Engineer: The target is the UPF0225 protein FO059_15815 from Actinomycetota, or possibly one domain of it: MDDQSPLDASAPCPCGFGPAYGECCGRFLGAAGGEPTAAPTAEKLMRSRYTAFVAGDAGHLLRTWHPDTRPRSLTLDPEVQWTRLTVLATTGGGLLEQTGTVEFVAQYRTRGPDGSLQRGRQHEHSRFVRVGGEWVYLDAEPSAS

The starting design is a 74-residue minibinder: SPEARRRLREVARDAYRLALRVARRLLARGEVSSLEELREEVHRRVLRRLRRKYGWRAHGVMDEIVERVVREVA

Backbone model:
Amino acid sequence: MDDQSPLDASAPCPCGFGPAYGECCGRFLGAAGGEPTAAPTAEKLMRSRYTAFVAGDAGHLLRTWHPDTRPRSLTLDPEVQWTRLTVLATTGGGLLEQTGTVEFVAQYRTRGPDGSLQRGRQHEHSRFVRVGGEWVYLDAEPSAS
Amino acid sequence: SPEARRRLREVARDAYRLALRVARRLLARGEVSSLEELREEVHRRVLRRLRRKYGWRAHGVMDEIVERVVREVA
């Protein structure tokens, strides 16, 4: 079994927040080899889930998924390379709140069926809630028509 | 959350319809040589299209839908 390559704890965190991975999303994915720390806010949870997509860490994604919407198994597309995350706005999601949203854009590259390099962007408003005191991903807001 | 489940069912319905079309086209054109290859290719093509419409929540329906569709066309 090919493990996803571990992210370098001293490299910049893929989520773009600022600190090195080990002091940023790595705390929530368990980069130090200990028990992962729960993300304290919806934004930090969302950033950790982006980093999990970068790392191919399906376990973190499933663990932080609301039980009502969580799939039984999760297969990630290894052909998608996530290249940048930009957080545009948040509502709620703070230390003392029970719900929140994060609006973000995730940029990526992939190869099409013909082998050509394709670039893309995913603009999303994700919803988060606490379950058992911990932030989890619930769903995304519907697209406006 | 009943609303979140309802919205996920909408994604699943779109995924199912698209996956069935993709699977049937791949088989009809002989573009895959095994059920495993069919599953992988359907998963990849459908996820890429649904992710553009639904974002990351598309991942929440994919494995189950693809398994169901492959079983139905096999």

How does it sit?

Analyst: Structures and outcomes here are all computed predictions, with nothing measured in a lab. On the binder's third helix, Trp56 nestles among target Tyr50, Phe53, Trp82 and Phe104, while Asp63 hydrogen-bonds to the target loop from Ser73 to Thr75. The first two helices add salt bridges, pairing binder Arg5, Arg7 and Arg48 with target Asp68, Asp139 and Asp77, respectively.

Engineer: Each round changes the incumbent, the best binder so far. What happens with Arg5Asn and His43Leu?

Analyst: Predicted binding is greatly reduced, and no reliable pose emerges. Asparagine cannot keep the salt bridge to target Asp68, and leucine replaces a polar ring beside target Thr75. Either swap could be responsible.

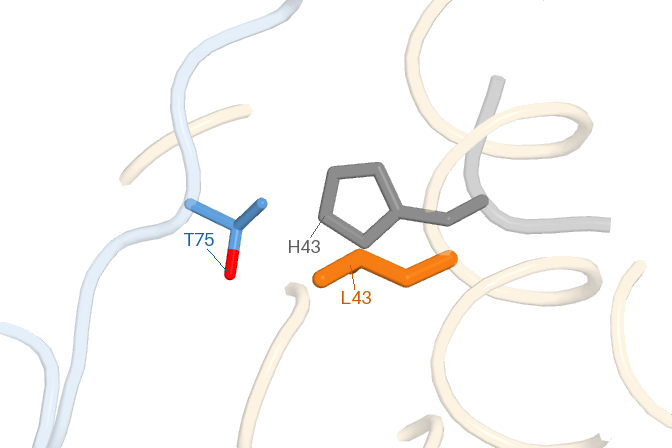
His43Leu beside target Thr75, with the old side chain gray, the new one orange and the target blue. Throughout, dashed lines are the polar contacts of just the one model drawn; some don't hold up in repeat predictions, and the text doesn't count them.

Engineer: What about Leu47Phe in the second helix?

Analyst: It ranks about the same, so the start stays. Leucine only grazes target Asp77, and phenylalanine finds no lasting partner, suggesting that extra bulk has little to engage here.

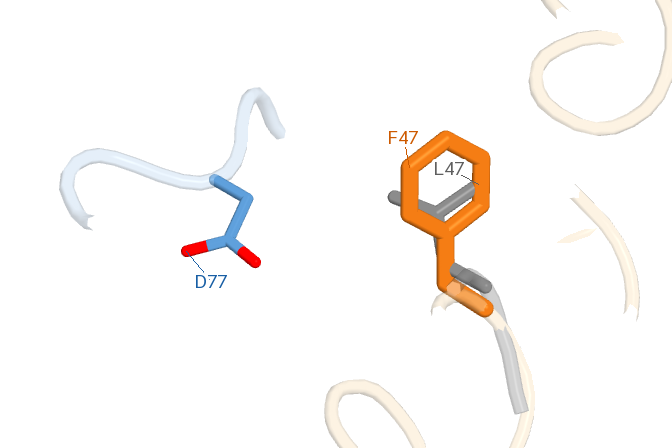
Leu47Phe near target Asp77.

Engineer: And Trp56Asn with Arg57Phe, in the third helix?

Analyst: The pair ranks far lower and cannot be placed with confidence. Tryptophan sat in the target's aromatic pocket, and the arginine's backbone bonded to target Tyr137. A small amide probably leaves that pocket unfilled, though this round cannot separate the swaps.

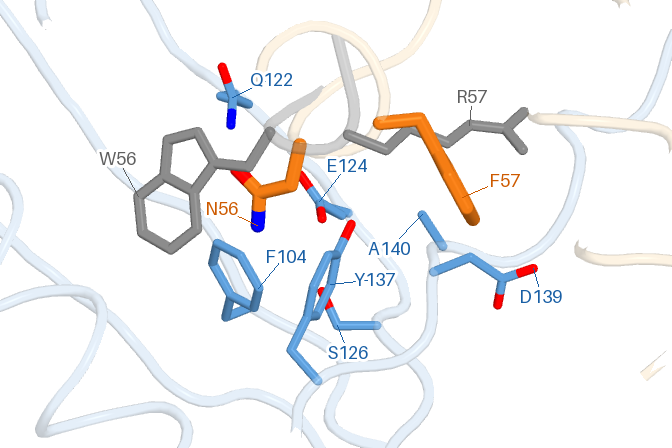
Trp56Asn and Arg57Phe laid onto the earlier pose, with target Phe104, Glu124 and Tyr137.

Engineer: How does Trp56Glu fare alone?

Analyst: It is predicted to impair binding severely, again without a dependable pose. The likely cost is losing the ring's packing while bringing a negative charge into a largely hydrophobic pocket beside target Glu124.

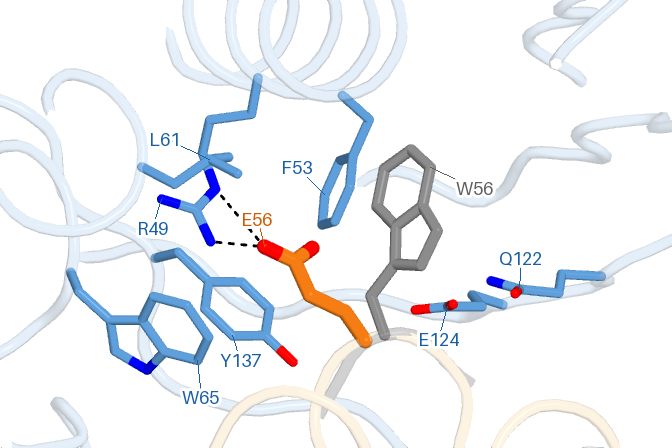
Trp56Glu with target Arg49, Phe53, Glu124 and Tyr137.

Engineer: What does Tyr54Gln do in the second helix?

Analyst: It underperforms in silico. Both side chains merely brush target Ala140, and elsewhere binder Asp63 loses its packing against target Ser73. The contacts offer no clear explanation.

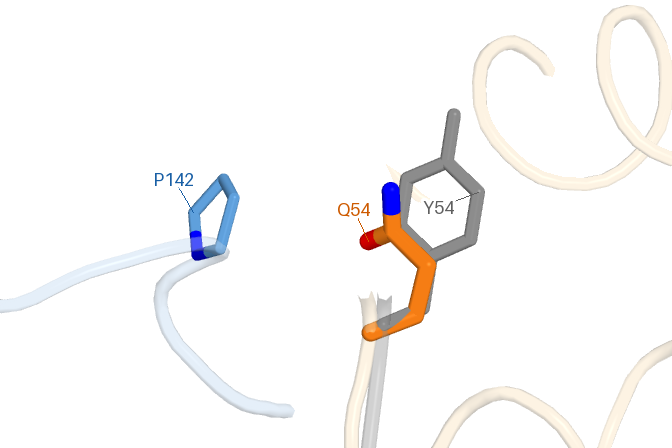
Tyr54Gln near target Pro142.

Engineer: And Arg57Trp?

Analyst: That is expected to reduce affinity. The ring lies against target Tyr137 and Asp139, but the backbone hydrogen bond to Tyr137 disappears, as does the bond from binder Arg48 to the backbone of target Arg111. A rigid, bulky ring may shift the binder.

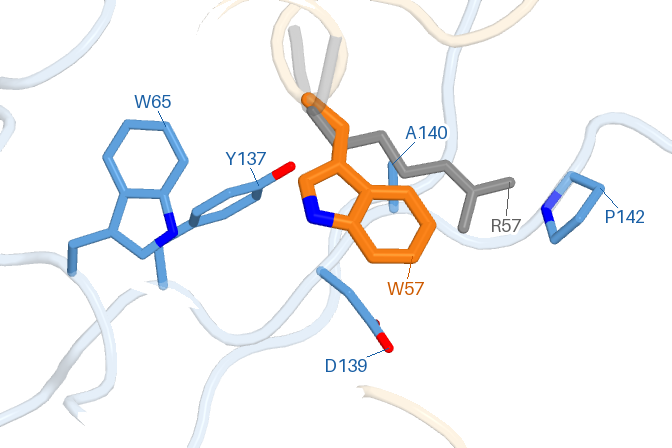
Arg57Trp with target Tyr137, Asp139 and Ala140.

Engineer: What about Asp63Asn?

Analyst: Predicted binding is essentially unchanged, and the swap is not kept. Asparagine still hydrogen-bonds to target Ser73 and Thr75, though it gives up aspartate's packing and its bonds to the loop's backbone. The charge itself seems dispensable.

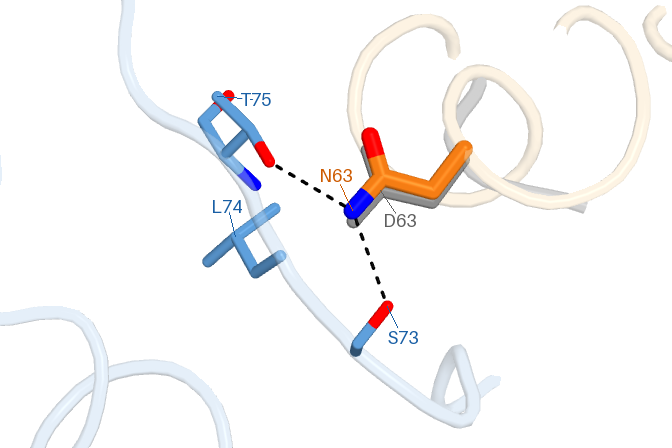
Asp63Asn with target Ser73, Leu74 and Thr75.

Engineer: And Asp63Ala?

Analyst: It ranks far lower. Alanine scarcely reaches target Ser73, and its methyl group cannot hydrogen-bond. Set beside asparagine, this suggests that the loop needs a polar partner.

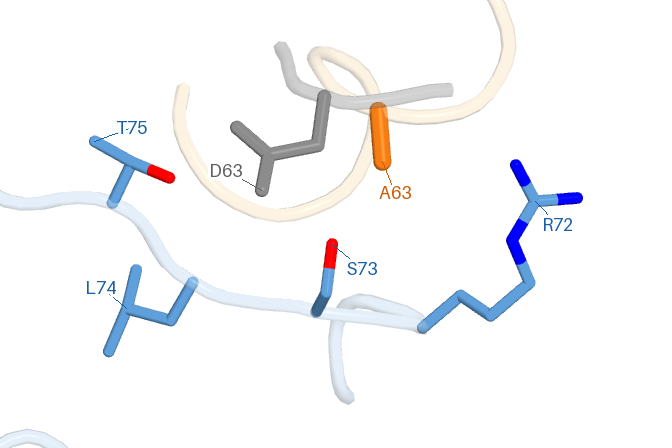
Asp63Ala with target Arg72 through Thr75.

Engineer: How does Arg57Met compare?

Analyst: Predicted binding is greatly improved, making this the incumbent. Methionine keeps the backbone bond to target Tyr137 and adds packing against Asp139 and Ala140 on that strand. Its flexible chain plausibly fits where tryptophan's ring is awkward. Binder Glu3 also gains a salt bridge to target Arg127.

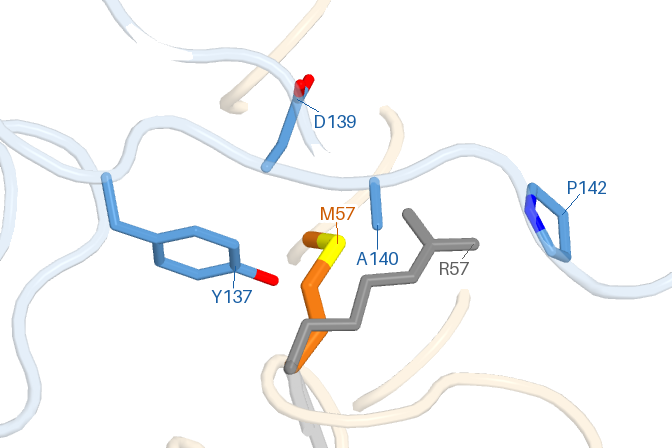
Arg57Met with target Tyr137, Asp139 and Ala140.

Engineer: From there, what do Trp56His and Met57Glu do?

Analyst: They underperform badly in silico, leaving the pose uncertain. In this incumbent, the tryptophan touches target residues including Met46, Phe53, Phe104 and Phe128. Histidine is smaller and more polar, while glutamate could repel target Asp139. Either or both may matter.

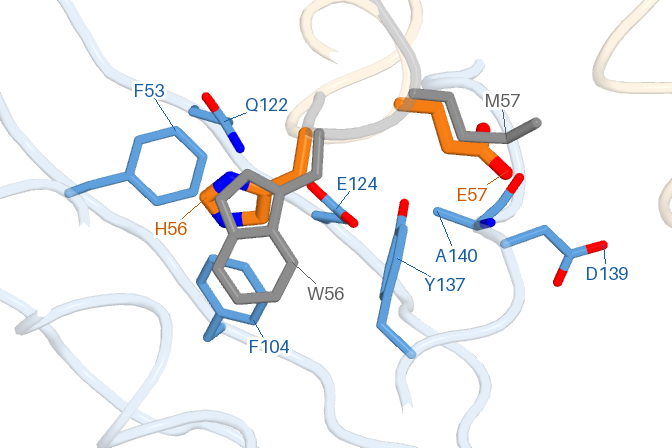
Trp56His and Met57Glu laid onto the earlier pose, with target Phe53, Phe104 and Asp139.

Engineer: What about Trp56Phe?

Analyst: It ranks about level, so tryptophan stays. Phenylalanine trades some neighbors but still meets target Phe53 and Phe104 and keeps the backbone bond to target Glu124. A hydrophobic aromatic ring appears to be enough.

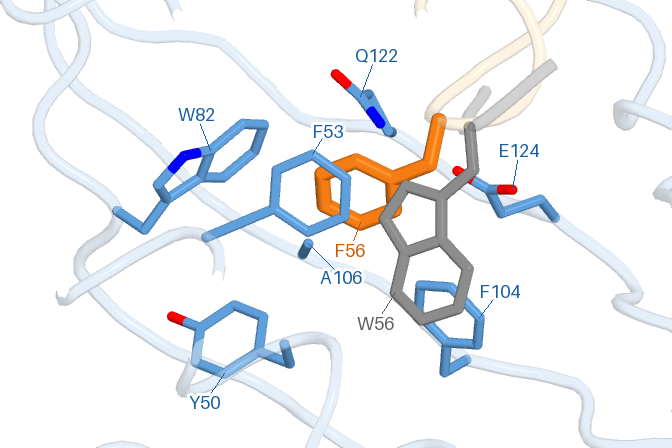
Trp56Phe among target Phe53, Trp82, Phe104 and Ala106.

Engineer: And Arg51Met, in the second helix?

Analyst: It ranks higher and becomes the incumbent. Like arginine, methionine rests against target Trp82 and Tyr108, and an uncharged chain may suit those rings better. It lets go of target Gln122, while binder His59 gains a hydrogen bond to that residue and contact with target Trp82.

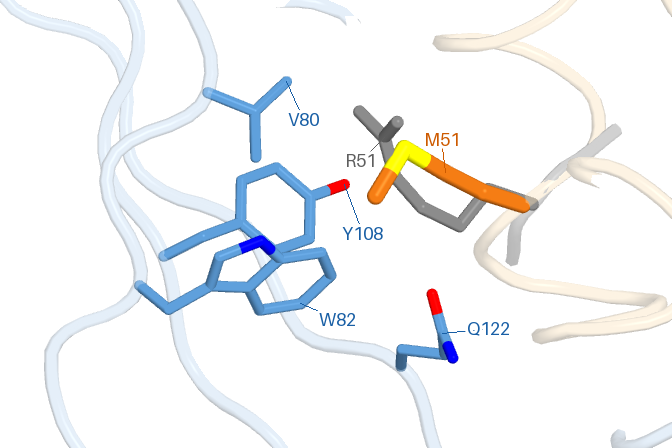
Arg51Met with target Val80, Trp82, Tyr108 and Gln122.

Engineer: How about Arg48Gln with Arg52Ala, on the same helix?

Analyst: Expected affinity holds steady, and neither is carried forward. Glutamine loses the salt bridge to target Asp77 but hydrogen-bonds to target Thr110 and the Arg111 backbone, perhaps compensating. Binder position 52 only skims the target either way.

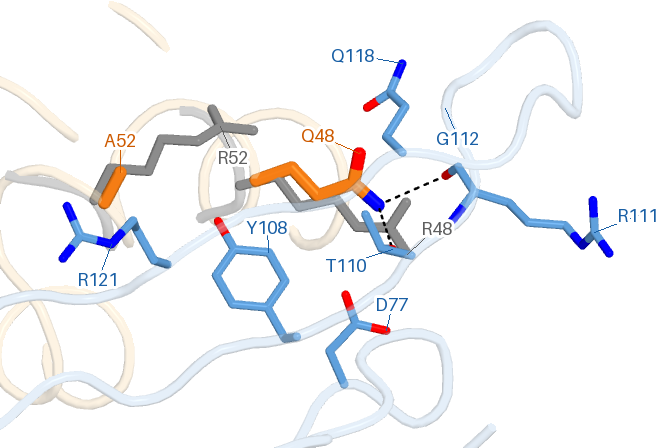
Arg48Gln and Arg52Ala with target Asp77, Tyr108, Thr110 and Arg111.

Engineer: What does Asp63His do?

Analyst: Predicted binding is reduced. Histidine leans on target Arg72 and keeps a hydrogen bond to target Ser73, but loses those to Leu74 and Thr75 in the loop. Its ring probably matches the loop less well than a short acid or amide.

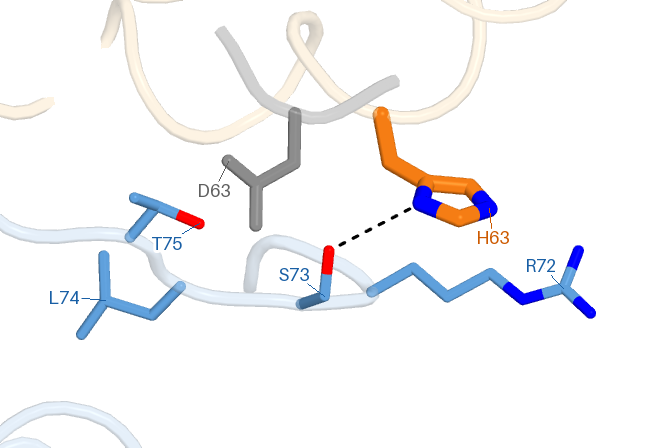
Asp63His with target Arg72 through Thr75.

Engineer: And Arg44Asn with Arg52His, both in the second helix?

Analyst: The ranking hardly moves, so the incumbent stands. Asparagine settles against target Asp77, which arginine only grazed, and histidine stays peripheral, near target Arg121. Binder Leu8 also loses contact with target Thr69.

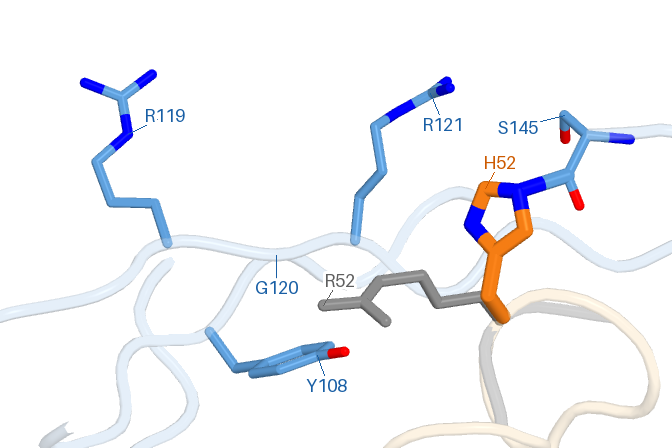
Arg52His near target Tyr108, Arg121 and Ser145.

Engineer: What about Glu3Leu with Arg52Pro?

Analyst: The pair outperforms the incumbent in silico and replaces it. In the first helix, leucine exchanges the salt bridge to target Arg127 for packing against it, and binder Ser1 gains a hydrogen bond there. Proline, like the arginine it replaces, makes only glancing contact, but binder Met51 now reaches target Val80. Proline might reshape the end of the second helix, though neither swap can be credited alone.

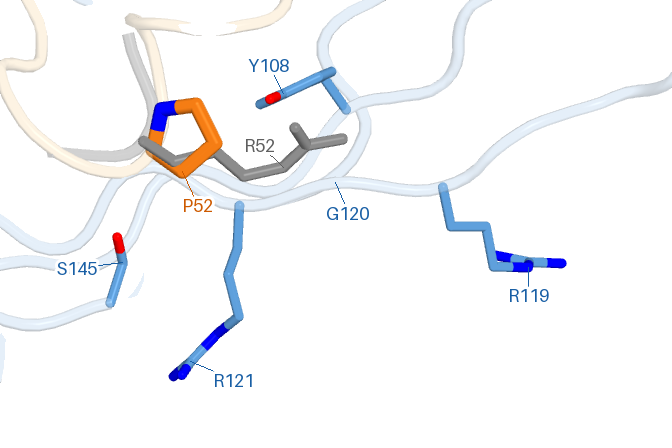
Arg52Pro near target Tyr108, Arg119 and Arg121.

Engineer: Which design comes out on top?

Analyst: The one carrying Glu3Leu, Arg51Met, Arg52Pro and Arg57Met ranks far higher than the start and has a confidently predicted interface: SPLARRRLREVARDAYRLALRVARRLLARGEVSSLEELREEVHRRVLRRLMPKYGWMAHGVMDEIVERVVREVA

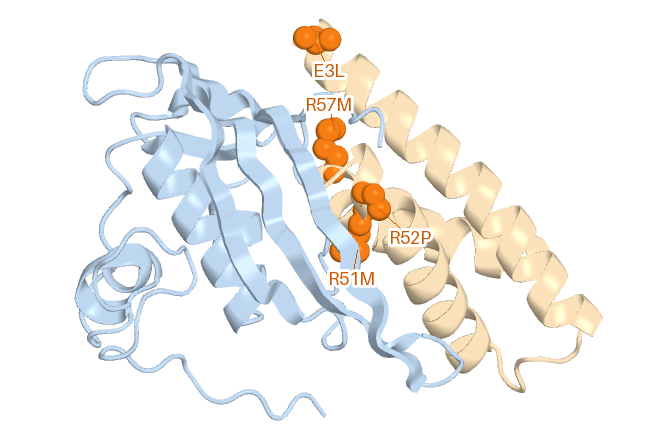
The final complex, with the target pale blue, the binder pale orange and side chains that differ from the start as orange spheres.

Engineer: So what does this target want from a binder?

Analyst: The predictions favor tryptophan or phenylalanine at binder position 56, in the pocket around target Phe53 and Phe104, and aspartate or asparagine at binder position 63, bonding to target Ser73 and Thr75. They also favor methionine at binder positions 57 and 51, the former along the target strand from Tyr137 to Ala140 and the latter against target Trp82 and Tyr108. Binder Leu3 and Pro52 are supported only as a pair.

On the binder, the predictions argue against a charged or small polar residue at 56, most directly glutamate, and against alanine or histidine at 63, tryptophan at 57, glutamine at 54, and Arg5Asn combined with His43Leu. Positions 44, 47, 48 and 52 appear more forgiving, at least for these swaps.